# Substitutions in a minibinder against a Sphingomonas nucleotidyltransferase

## The starting design

The starting design is a helical minibinder of 80 residues that lays its first two helices against a largely helical site on the target, a nucleotidyltransferase from Sphingomonas. Structures and outcomes alike are computed, so every statement about binding rests on prediction rather than measurement.

Target sequence: MEQPRWHLRHDNLKSALNKLLTEAIDGLRAGRLSMLEREGLIQRFEYSWELGWKTMRDYLRATGAGVAVPVPTNVIRAAFAVGLIADGDAWIEAKNARNAMAHEYDRLRADEVAAAIRDRFHPLLLALDAALDRERSIGN

Starting binder sequence: DDDDDDDDDEEEEERLYLEVHSLMWALGRLVPPEEGRAILREFRRVRSIADPAKRRRALRPFIEVLREVLAAARRARAAQ

Modelled complex:
């Protein structure tokens, strides 16, 4: 039986979290990230966040709660409204930090950004991954 | 103009980004800082291409360059 599209994108999100972002965070905890590795952590976070909101979009579309204008803010609010994510304000904060990194990266210290990813934003992605796992387990 | 075609293109681009990030991580301890900065500058340029098809076409040769740099860096380390 062919999997829903959001299952395939969820697989990519899970792979990015497990194989890319968690590895980089483990390296940060060891205190040994080079400059390229610190940038790699930030890029892995941006990539995982992008996969996160797009997986939310595909899930909402497949379950009949799709949004008319599927930009990240609208998708995140709709995902909160249906209970897929518990903390829509935190996801908006992560979006704003991600946008600041894209436009004014040089004003943010790499260490401060890395700590925010480790302590504040990575848990949001893990919670989404767990919620999506639960949705798959009940047949969605 | 099929929604499935757009989603397939997005999935391909996501896979290309996974490859880039894996290569950049492998390179992180193997290249000097100035080469690392050059790699990051080129990645940011490619990522900023607005047209998704053009961006994917630019990602593929960038990935090949990263593979070549990684192979060369590994040969240099093995020679030490």
């Amino acid at each position: 039986m062919e999997q829903p599209r959001w299952h395939l994108r969820h697989d990519n999100l899970k792979s990015a979290l497990n194989k890319l972002l968690t590895e980089a965070i483990d390296g940060l905890r060891a205190g040994r990230l080079s400059m390229l590795e610190r940038e790699g952590l930030i890029q892995r976070f941006e990539y995982s966040w992008e996969l996160g909101w797009k997986t939310m979009r595909d899930y909402l579309r497949a379950t009949g709660a799709g949004v008319a204008v599927p930009v990240p803010t609208n998708v995140i609010r709709a995902a909160f409204a249906v209970g897929l994510i518990a903390d829509g304000d935190a996801w908006i904060e992560a979006k704003n930090a991600r946008n600041a990194m894209a436009h004014e990266y040089d004003r943010l210290r790499a260490d401060e950004v890395a700590a925010a990813i480790r302590d504040r934003f990575h848990p949001l992605l893990l919670a989404l991954d767990a919620a999506l796992d639960r949705e798959r387990s009940i047949g969605n | 103009d099929d929604d499935d075609d757009d989603d397939d293109d997005e999935e391909e681009e996501e896979r290309l980004y996974l490859e880039v990030h894996s290569l950049m991580w492998a390179l992180g301890r193997l290249v000097p800082p100035e080469e690392g900065r050059a790699i990051l500058r080129e990645f940011r340029r490619v990522r900023s291409i607005a047209d998704p098809a053009k961006r994917r076409r630019a990602l593929r040769p960038f990935i090949e360059v990263l593979r070549e740099v990684l192979a060369a860096a590994r040969r240099a380390r093995a020679a030490q």

The acidic beginning of the binder's first helix faces target Arg5, Arg9, Arg57 and Arg61. Further along, binder Glu14, Tyr17, Leu18 and His21 surround target Tyr47, while binder Trp25 and Arg29 lie near the target loop from Arg32 to Ser34. The second helix covers target Leu36, Glu39 and Gln43. All substitutions are in the binder, and each mutant is made from and compared with the current lead, initially this design.

## Thr27, Ser28 and Glu44

Threonine in place of Leu27, serine in place of Gly28 and glutamate in place of Arg44 reduce predicted binding. The mutant has no reliable pose. Binder Arg44, in the second helix, forms a salt bridge with target Glu39, so reversing its charge could introduce repulsion, although the other substitutions may contribute.

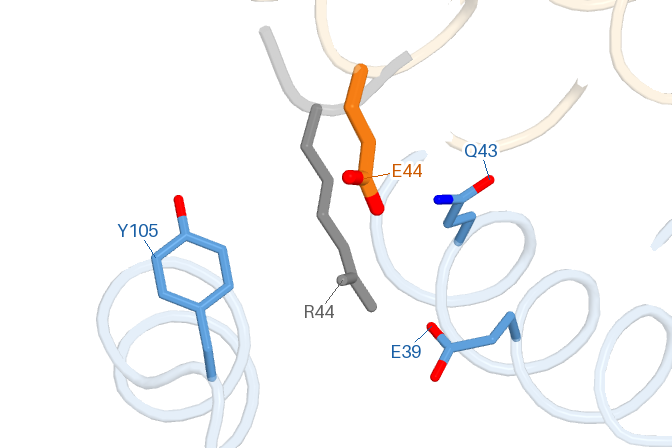
Glutamate in place of Arg44 near target Glu39, Gln43 and Tyr105, with the old side chain gray, the new one orange and target residues blue. Each close-up shows one of several predicted models, with close polar atoms joined by dashes; the text goes by what most predictions agree on, which may be fewer bonds.

## Gln29, Ala33 and Leu43

With glutamine in place of Arg29, alanine in place of Pro33 and leucine in place of Phe43, predicted binding is essentially unchanged. In the binder's loop, Gln29 trades a salt bridge with target Glu37 for a hydrogen bond. Ala33 remains peripheral and Leu43 still rests against target Gln43, which may explain the tolerance.

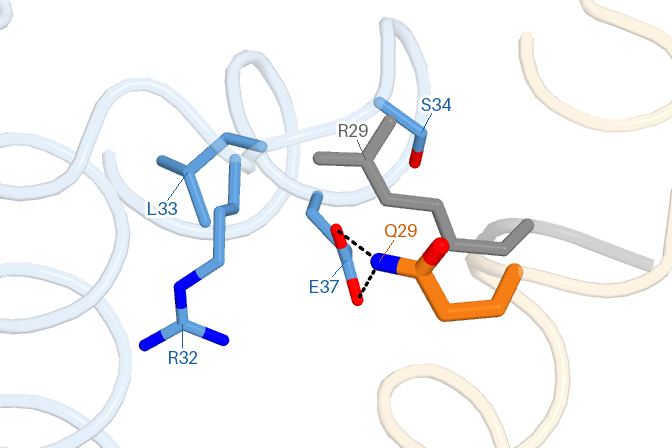
Glutamine in place of Arg29 beside target Arg32, Ser34 and Glu37.

## Leu14, Arg17 and Ile24

Leucine in place of Glu14, arginine in place of Tyr17 and isoleucine in place of Met24 improve predicted binding. Leu14 gives up a salt bridge with target Arg9 but sets a nonpolar side chain against target Tyr47. Arg17 leaves that ring to pair with target Glu46 and Glu50, despite the nearby positive charge of target Arg98. Ile24 settles on target Leu36, which methionine only grazes. Any of these could supply the gain, and this mutant becomes the current lead.

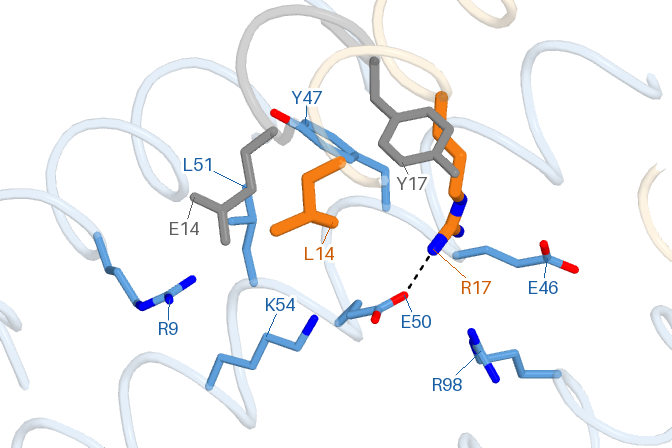
Leucine in place of Glu14 and arginine in place of Tyr17 around target Glu46, Tyr47 and Glu50.

## His40

The modelled interaction gets weaker with histidine in place of Leu40. The leucine, on the second helix, lies against target Met35, Leu36 and Glu39. Histidine hydrogen-bonds to that glutamate and reaches target Tyr105 but leaves the nonpolar pair, suggesting that hydrophobic cover is worth more here than a polar bond.

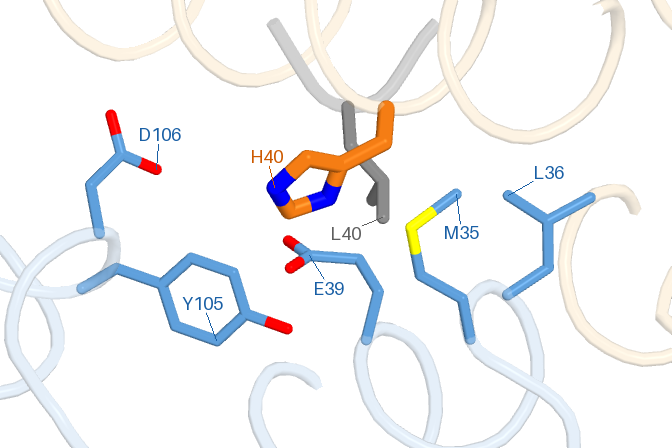
Histidine in place of Leu40 among target Met35, Leu36, Glu39 and Tyr105.

## Met10

Methionine in place of Glu10 brings a predicted loss. The glutamate forms salt bridges with target Lys54 and Arg57, whereas methionine merely brushes target Glu50 and Lys54. Binder Arg17 also loses its pairing with target Glu50. Charge complementarity therefore seems useful at this end of the first helix.

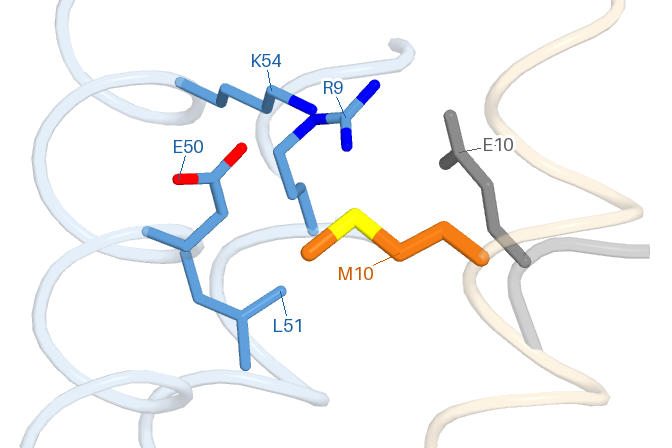
Methionine in place of Glu10 near target Glu50 and Lys54, with the old binder overlaid on the new pose.

## Phe14

Predicted binding is reduced by phenylalanine in place of Leu14. The ring keeps contact with target Tyr47 and reaches target Asn12 and Leu51, but binder Leu18 loses Tyr47 and binder Glu10 loses target Arg57. The larger side chain may unsettle its neighbours, although hydrogen bonds gained elsewhere leave the explanation incomplete.

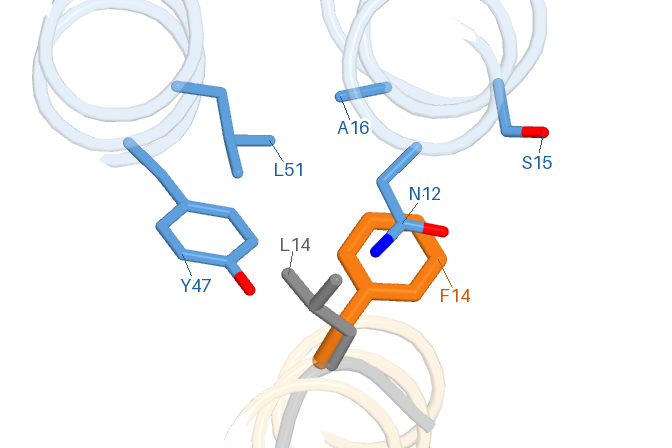
Phenylalanine in place of Leu14 among target Asn12, Tyr47 and Leu51, with the old binder overlaid on the new pose.

## Phe18, Glu29 and Ile43

Phenylalanine in place of Leu18, glutamate in place of Arg29 and isoleucine in place of Phe43 weaken the modelled interaction. Phe18 adds contact with target Leu20, but Ile43 no longer reaches target Gln43. Glu29 forfeits both the hydrogen bond to the target's Arg32 backbone and the salt bridge with target Glu37. An acid near that glutamate is a plausible, though unisolated, cause.

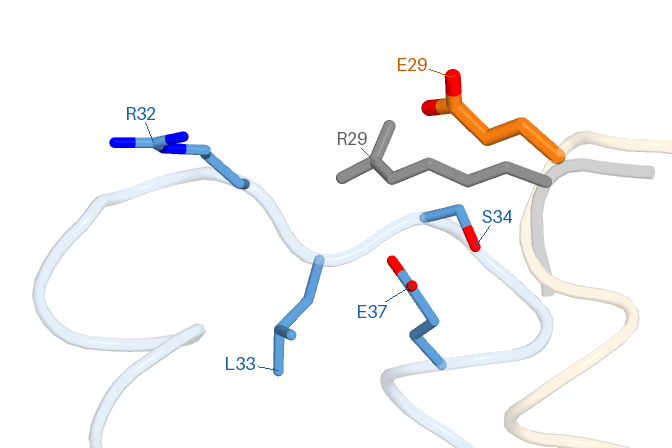
Glutamate in place of Arg29 beside target Arg32, Ser34 and Glu37.

## Glu7, Tyr17 and Ala36

Glutamate in place of Asp7, tyrosine in place of Arg17 and alanine in place of Gly36 leave predicted binding about level. The pose shifts, and Glu7 meets target Leu8 instead of Arg5. Tyr17 exchanges salt bridges for contact with target Tyr47, while Ala36 rests on target Leu36. Added packing may offset the lost charge pairs.

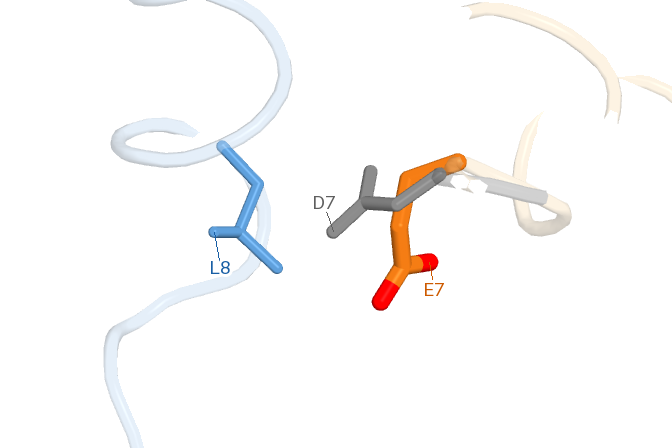
Glutamate in place of Asp7 beside target Leu8, with the old binder overlaid on the new pose.

## Lys14, His29 and Val44

A predicted loss follows from lysine in place of Leu14, histidine in place of Arg29 and valine in place of Arg44. No dependable pose emerges. The mutant removes the arginines that pair with target Glu37 and Glu39 and puts a charge where leucine meets target Tyr47, and either change could be costly.

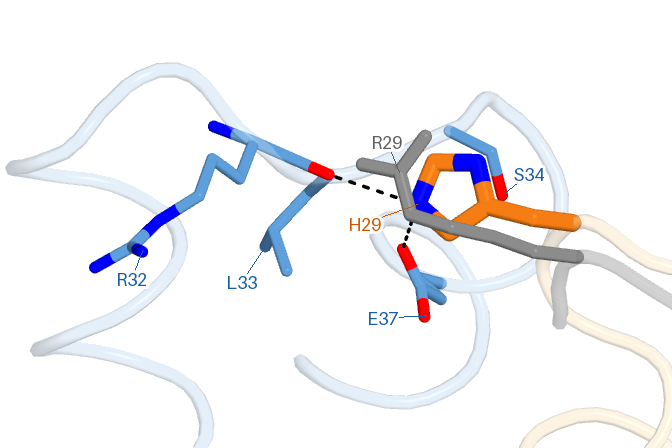
Histidine in place of Arg29 near target Arg32, Ser34 and Glu37.

## Arg14, Gly17 and Glu72

With arginine in place of Leu14, glycine in place of Arg17 and glutamate in place of Ala72, predicted binding falls. The placement is uncertain. Ala72, in the third helix, has no stable target contact, so suspicion rests on the others. Arg14 replaces nonpolar packing with charge, and glycine cannot pair with target Glu46 or Glu50 and tends to loosen helices.

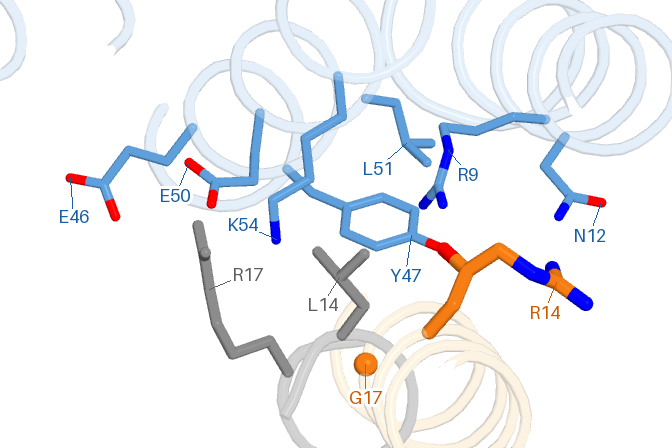
Arginine in place of Leu14 and glycine in place of Arg17 near target Glu46, Tyr47 and Glu50.

## Glu3, Thr27 and Thr39

Glutamate in place of Asp3, with threonine in place of both Leu27 and Ile39, reduces predicted binding. The model gives no trustworthy pose. Asp3 only skims target Pro70, whereas Ile39 and, more lightly, Leu27 touch target Leu36. Smaller, polar threonines may cover that leucine poorly or weaken the binder's own packing.

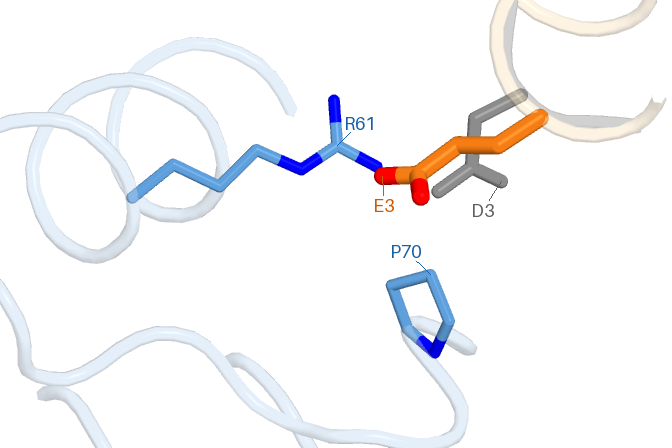
Glutamate in place of Asp3 near target Arg61 and Pro70, with the mutant overlaid on the earlier pose.

## Phe14, Asp25 and Ile36

Phenylalanine in place of Leu14, aspartate in place of Trp25 and isoleucine in place of Gly36 produce a large predicted loss. The mutant cannot be placed reliably. Trp25 spreads across target Ala24, Glu37, Gly40 and Arg44, a surface that aspartate is too small to cover. Phe14 is unfavorable alone and Ile36 adds bulk near target Leu36, so the tryptophan's share is uncertain.

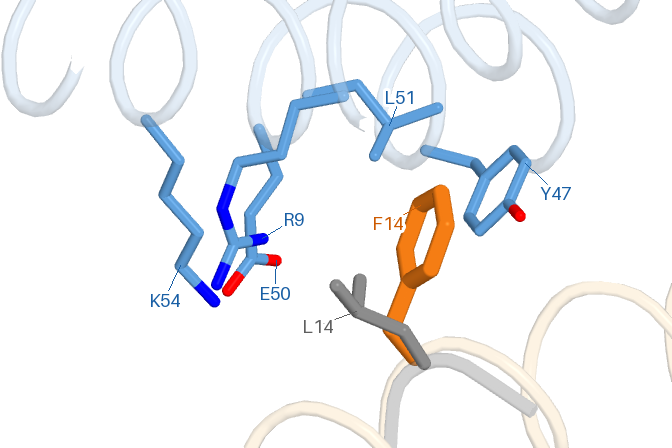
Phenylalanine in place of Leu14 near target Tyr47 and Leu51, with the mutant overlaid on the earlier pose.

## Trp27, Ile28 and His44

Predicted binding holds steady with tryptophan in place of Leu27, isoleucine in place of Gly28 and histidine in place of Arg44. Trp27 finds no lasting partner. Ile28 swaps a backbone hydrogen bond with target Ser34 for packing against target Leu36 and Glu37. His44 gives up target Glu39 but hydrogen-bonds to the backbone of target Ala102. These exchanges appear to balance.

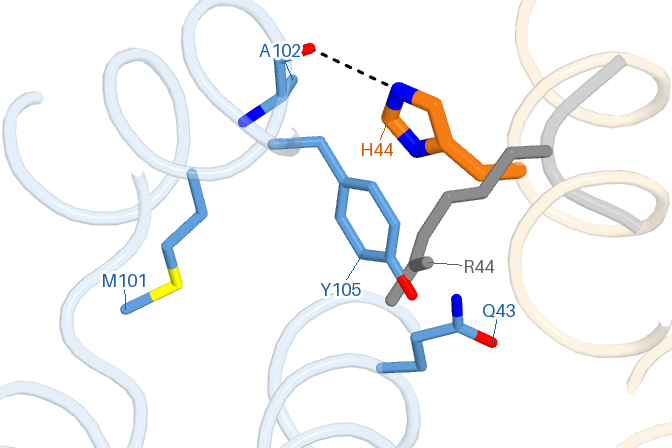
Histidine in place of Arg44 beside target Ala102 and Tyr105, with the old binder overlaid on the new pose.

## Glu7, Gln10 and Leu37

The modelled interaction weakens with glutamate in place of Asp7, glutamine in place of Glu10 and leucine in place of Arg37. Glu7 reaches additional target arginines but approaches target Asp58, and Leu37 preserves contact with target Met35. Gln10 loses the salt bridges to target Lys54 and Arg57, which, as with methionine, suggests that this position benefits from its charge.

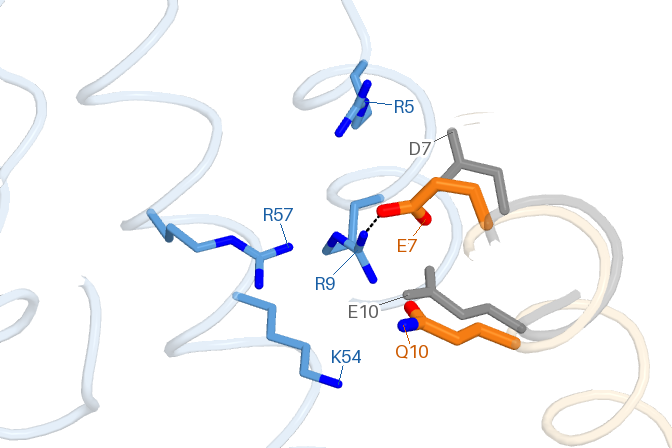
Glutamate in place of Asp7 and glutamine in place of Glu10 near target Arg5, Arg9, Lys54 and Arg57, with the old binder overlaid on the new pose.

## Ile14, Asp24 and Glu47

Isoleucine in place of Leu14, aspartate in place of Ile24 and glutamate in place of Arg47 lower predicted binding. The resulting pose is too uncertain to interpret. In the current lead, Ile24 covers target Leu36 and binder Arg47 pairs with target Glu46, so acids would plausibly suit neither site. The effect of Ile14 cannot be separated.

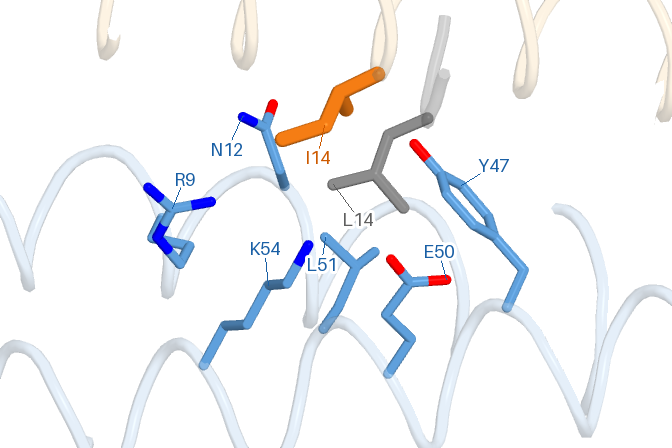
Isoleucine in place of Leu14 near target Tyr47, Glu50 and Leu51.

## Leu21

Leucine in place of His21 gives a large predicted gain. Histidine, midway along the first helix, lies against target Gln43 and Tyr47. Leucine retains Gln43, adds target Leu20 and Arg44, and makes a backbone hydrogen bond with that arginine. The pose shifts, bringing binder Glu10 to target Arg9 and Asn12 and away from Arg57. A nonpolar side chain probably fits better between the target's leucine and the aliphatic stems of its polar neighbours. This mutant becomes the current lead.

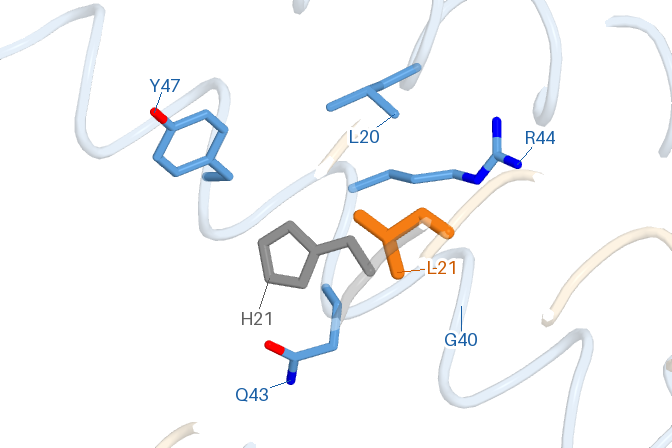
Leucine in place of His21 among target Leu20, Gln43, Arg44 and Tyr47.

## Tyr14

With tyrosine in place of Leu14, the modelled interaction gets much weaker. Leucine now sits among target Asn12, Ala16 and Tyr47. Tyrosine hydrogen-bonds to target Ser15 and the Asn12 backbone, but binder Glu10 loses its new contacts and binder Glu13 leaves target Tyr47. As with phenylalanine, an aromatic ring here seems to disturb the surrounding fit.

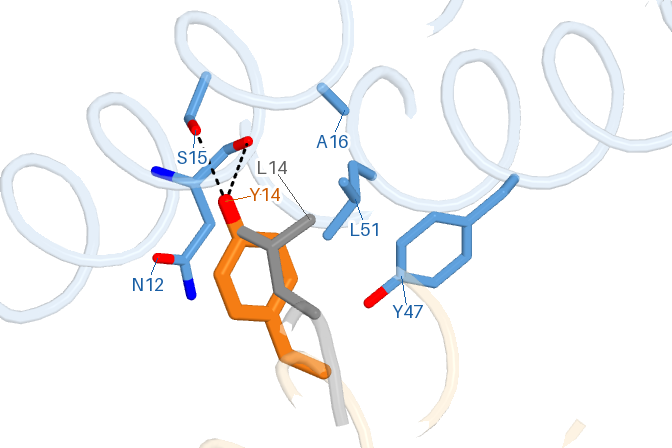
Tyrosine in place of Leu14 among target Asn12, Ser15, Ala16 and Tyr47.

## Glu4, Glu14 and Lys29

Glutamate in place of both Asp4 and Leu14, with lysine in place of Arg29, results in a predicted loss. The pose shifts and Glu4 loses the salt bridge with target Arg5. Glu14 hydrogen-bonds to target Asn12 and Tyr47 but leaves Ala16. Lys29 preserves the arginine's bonds to the target, so the glutamates are the likelier cause.

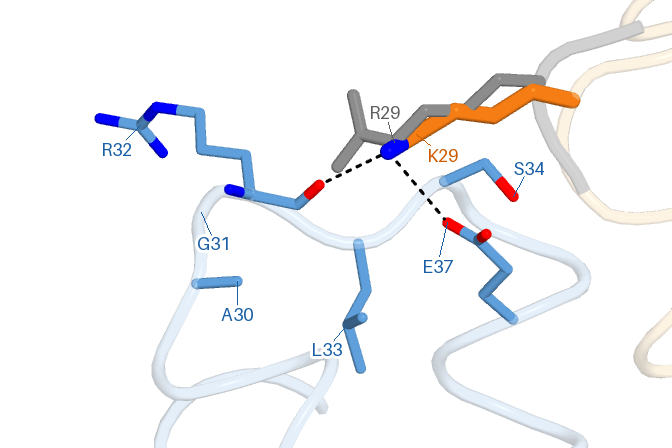
Lysine in place of Arg29 beside target Arg32, Ser34 and Glu37.

## Phe11, Asp15 and Tyr18

Predicted binding is improved by phenylalanine in place of Glu11, aspartate in place of Arg15 and tyrosine in place of Leu18. Where glutamate scarcely reaches target Asn12, Phe11 lies against target Leu8 and Arg9. Tyr18 keeps target Lys19 and Leu20 and extends to Tyr47. Position 15 makes no consistent contact either way. Broader aromatic packing probably helps, though no substitution is isolated, and this mutant becomes the current lead.

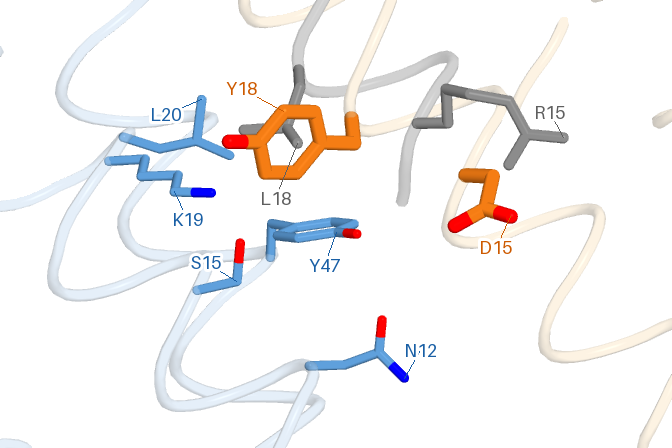
Tyrosine in place of Leu18 and aspartate in place of Arg15 near target Lys19, Leu20 and Tyr47.

## The final design

The last mutant is the best overall, with a confidently modelled interface and predicted binding far above that of the starting design. It carries Phe11, Leu14, Asp15, Arg17, Tyr18, Leu21 and Ile24, all in the first helix.

Final binder sequence: DDDDDDDDDEFEELDLRYEVLSLIWALGRLVPPEEGRAILREFRRVRSIADPAKRRRALRPFIEVLREVLAAARRARAAQ

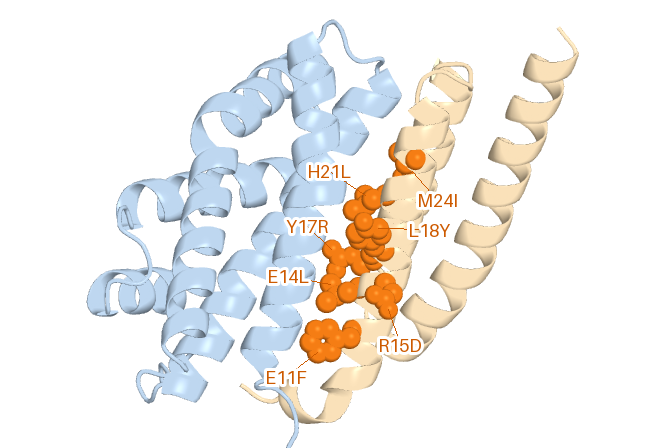
The final complex, with the target pale blue, the binder pale orange and side chains that differ from the start as orange spheres.

## What the target wants from a binder

The predictions favor a largely nonpolar face on the first helix, centred on target Leu20 and Tyr47. Leucine at binder position 21 has the clearest support, and leucine at 14 outperforms both aromatic replacements. Phe11, Tyr18, Ile24 and Trp25 extend this face, although their evidence comes from combined substitutions. On the second helix, Leu40 is preferred to histidine beside target Leu36.

Around this core, the predictions favor complementary charges: binder Glu10 facing target Arg9 and Lys54, and binder arginines at 17, 29, 44 and 47 facing target Glu50, Glu37, Glu39 and Glu46, respectively. Positions 17, 29 and 44 can accept some neutral replacements when combined with other changes.

They argue against aromatic or charged residues at binder position 14, removal of the charge at 10 and, less certainly, acids at 24, 25, 29, 44 or 47. Additional hydrogen bonds do not by themselves improve predicted binding when they come at the expense of well-fitted nonpolar packing.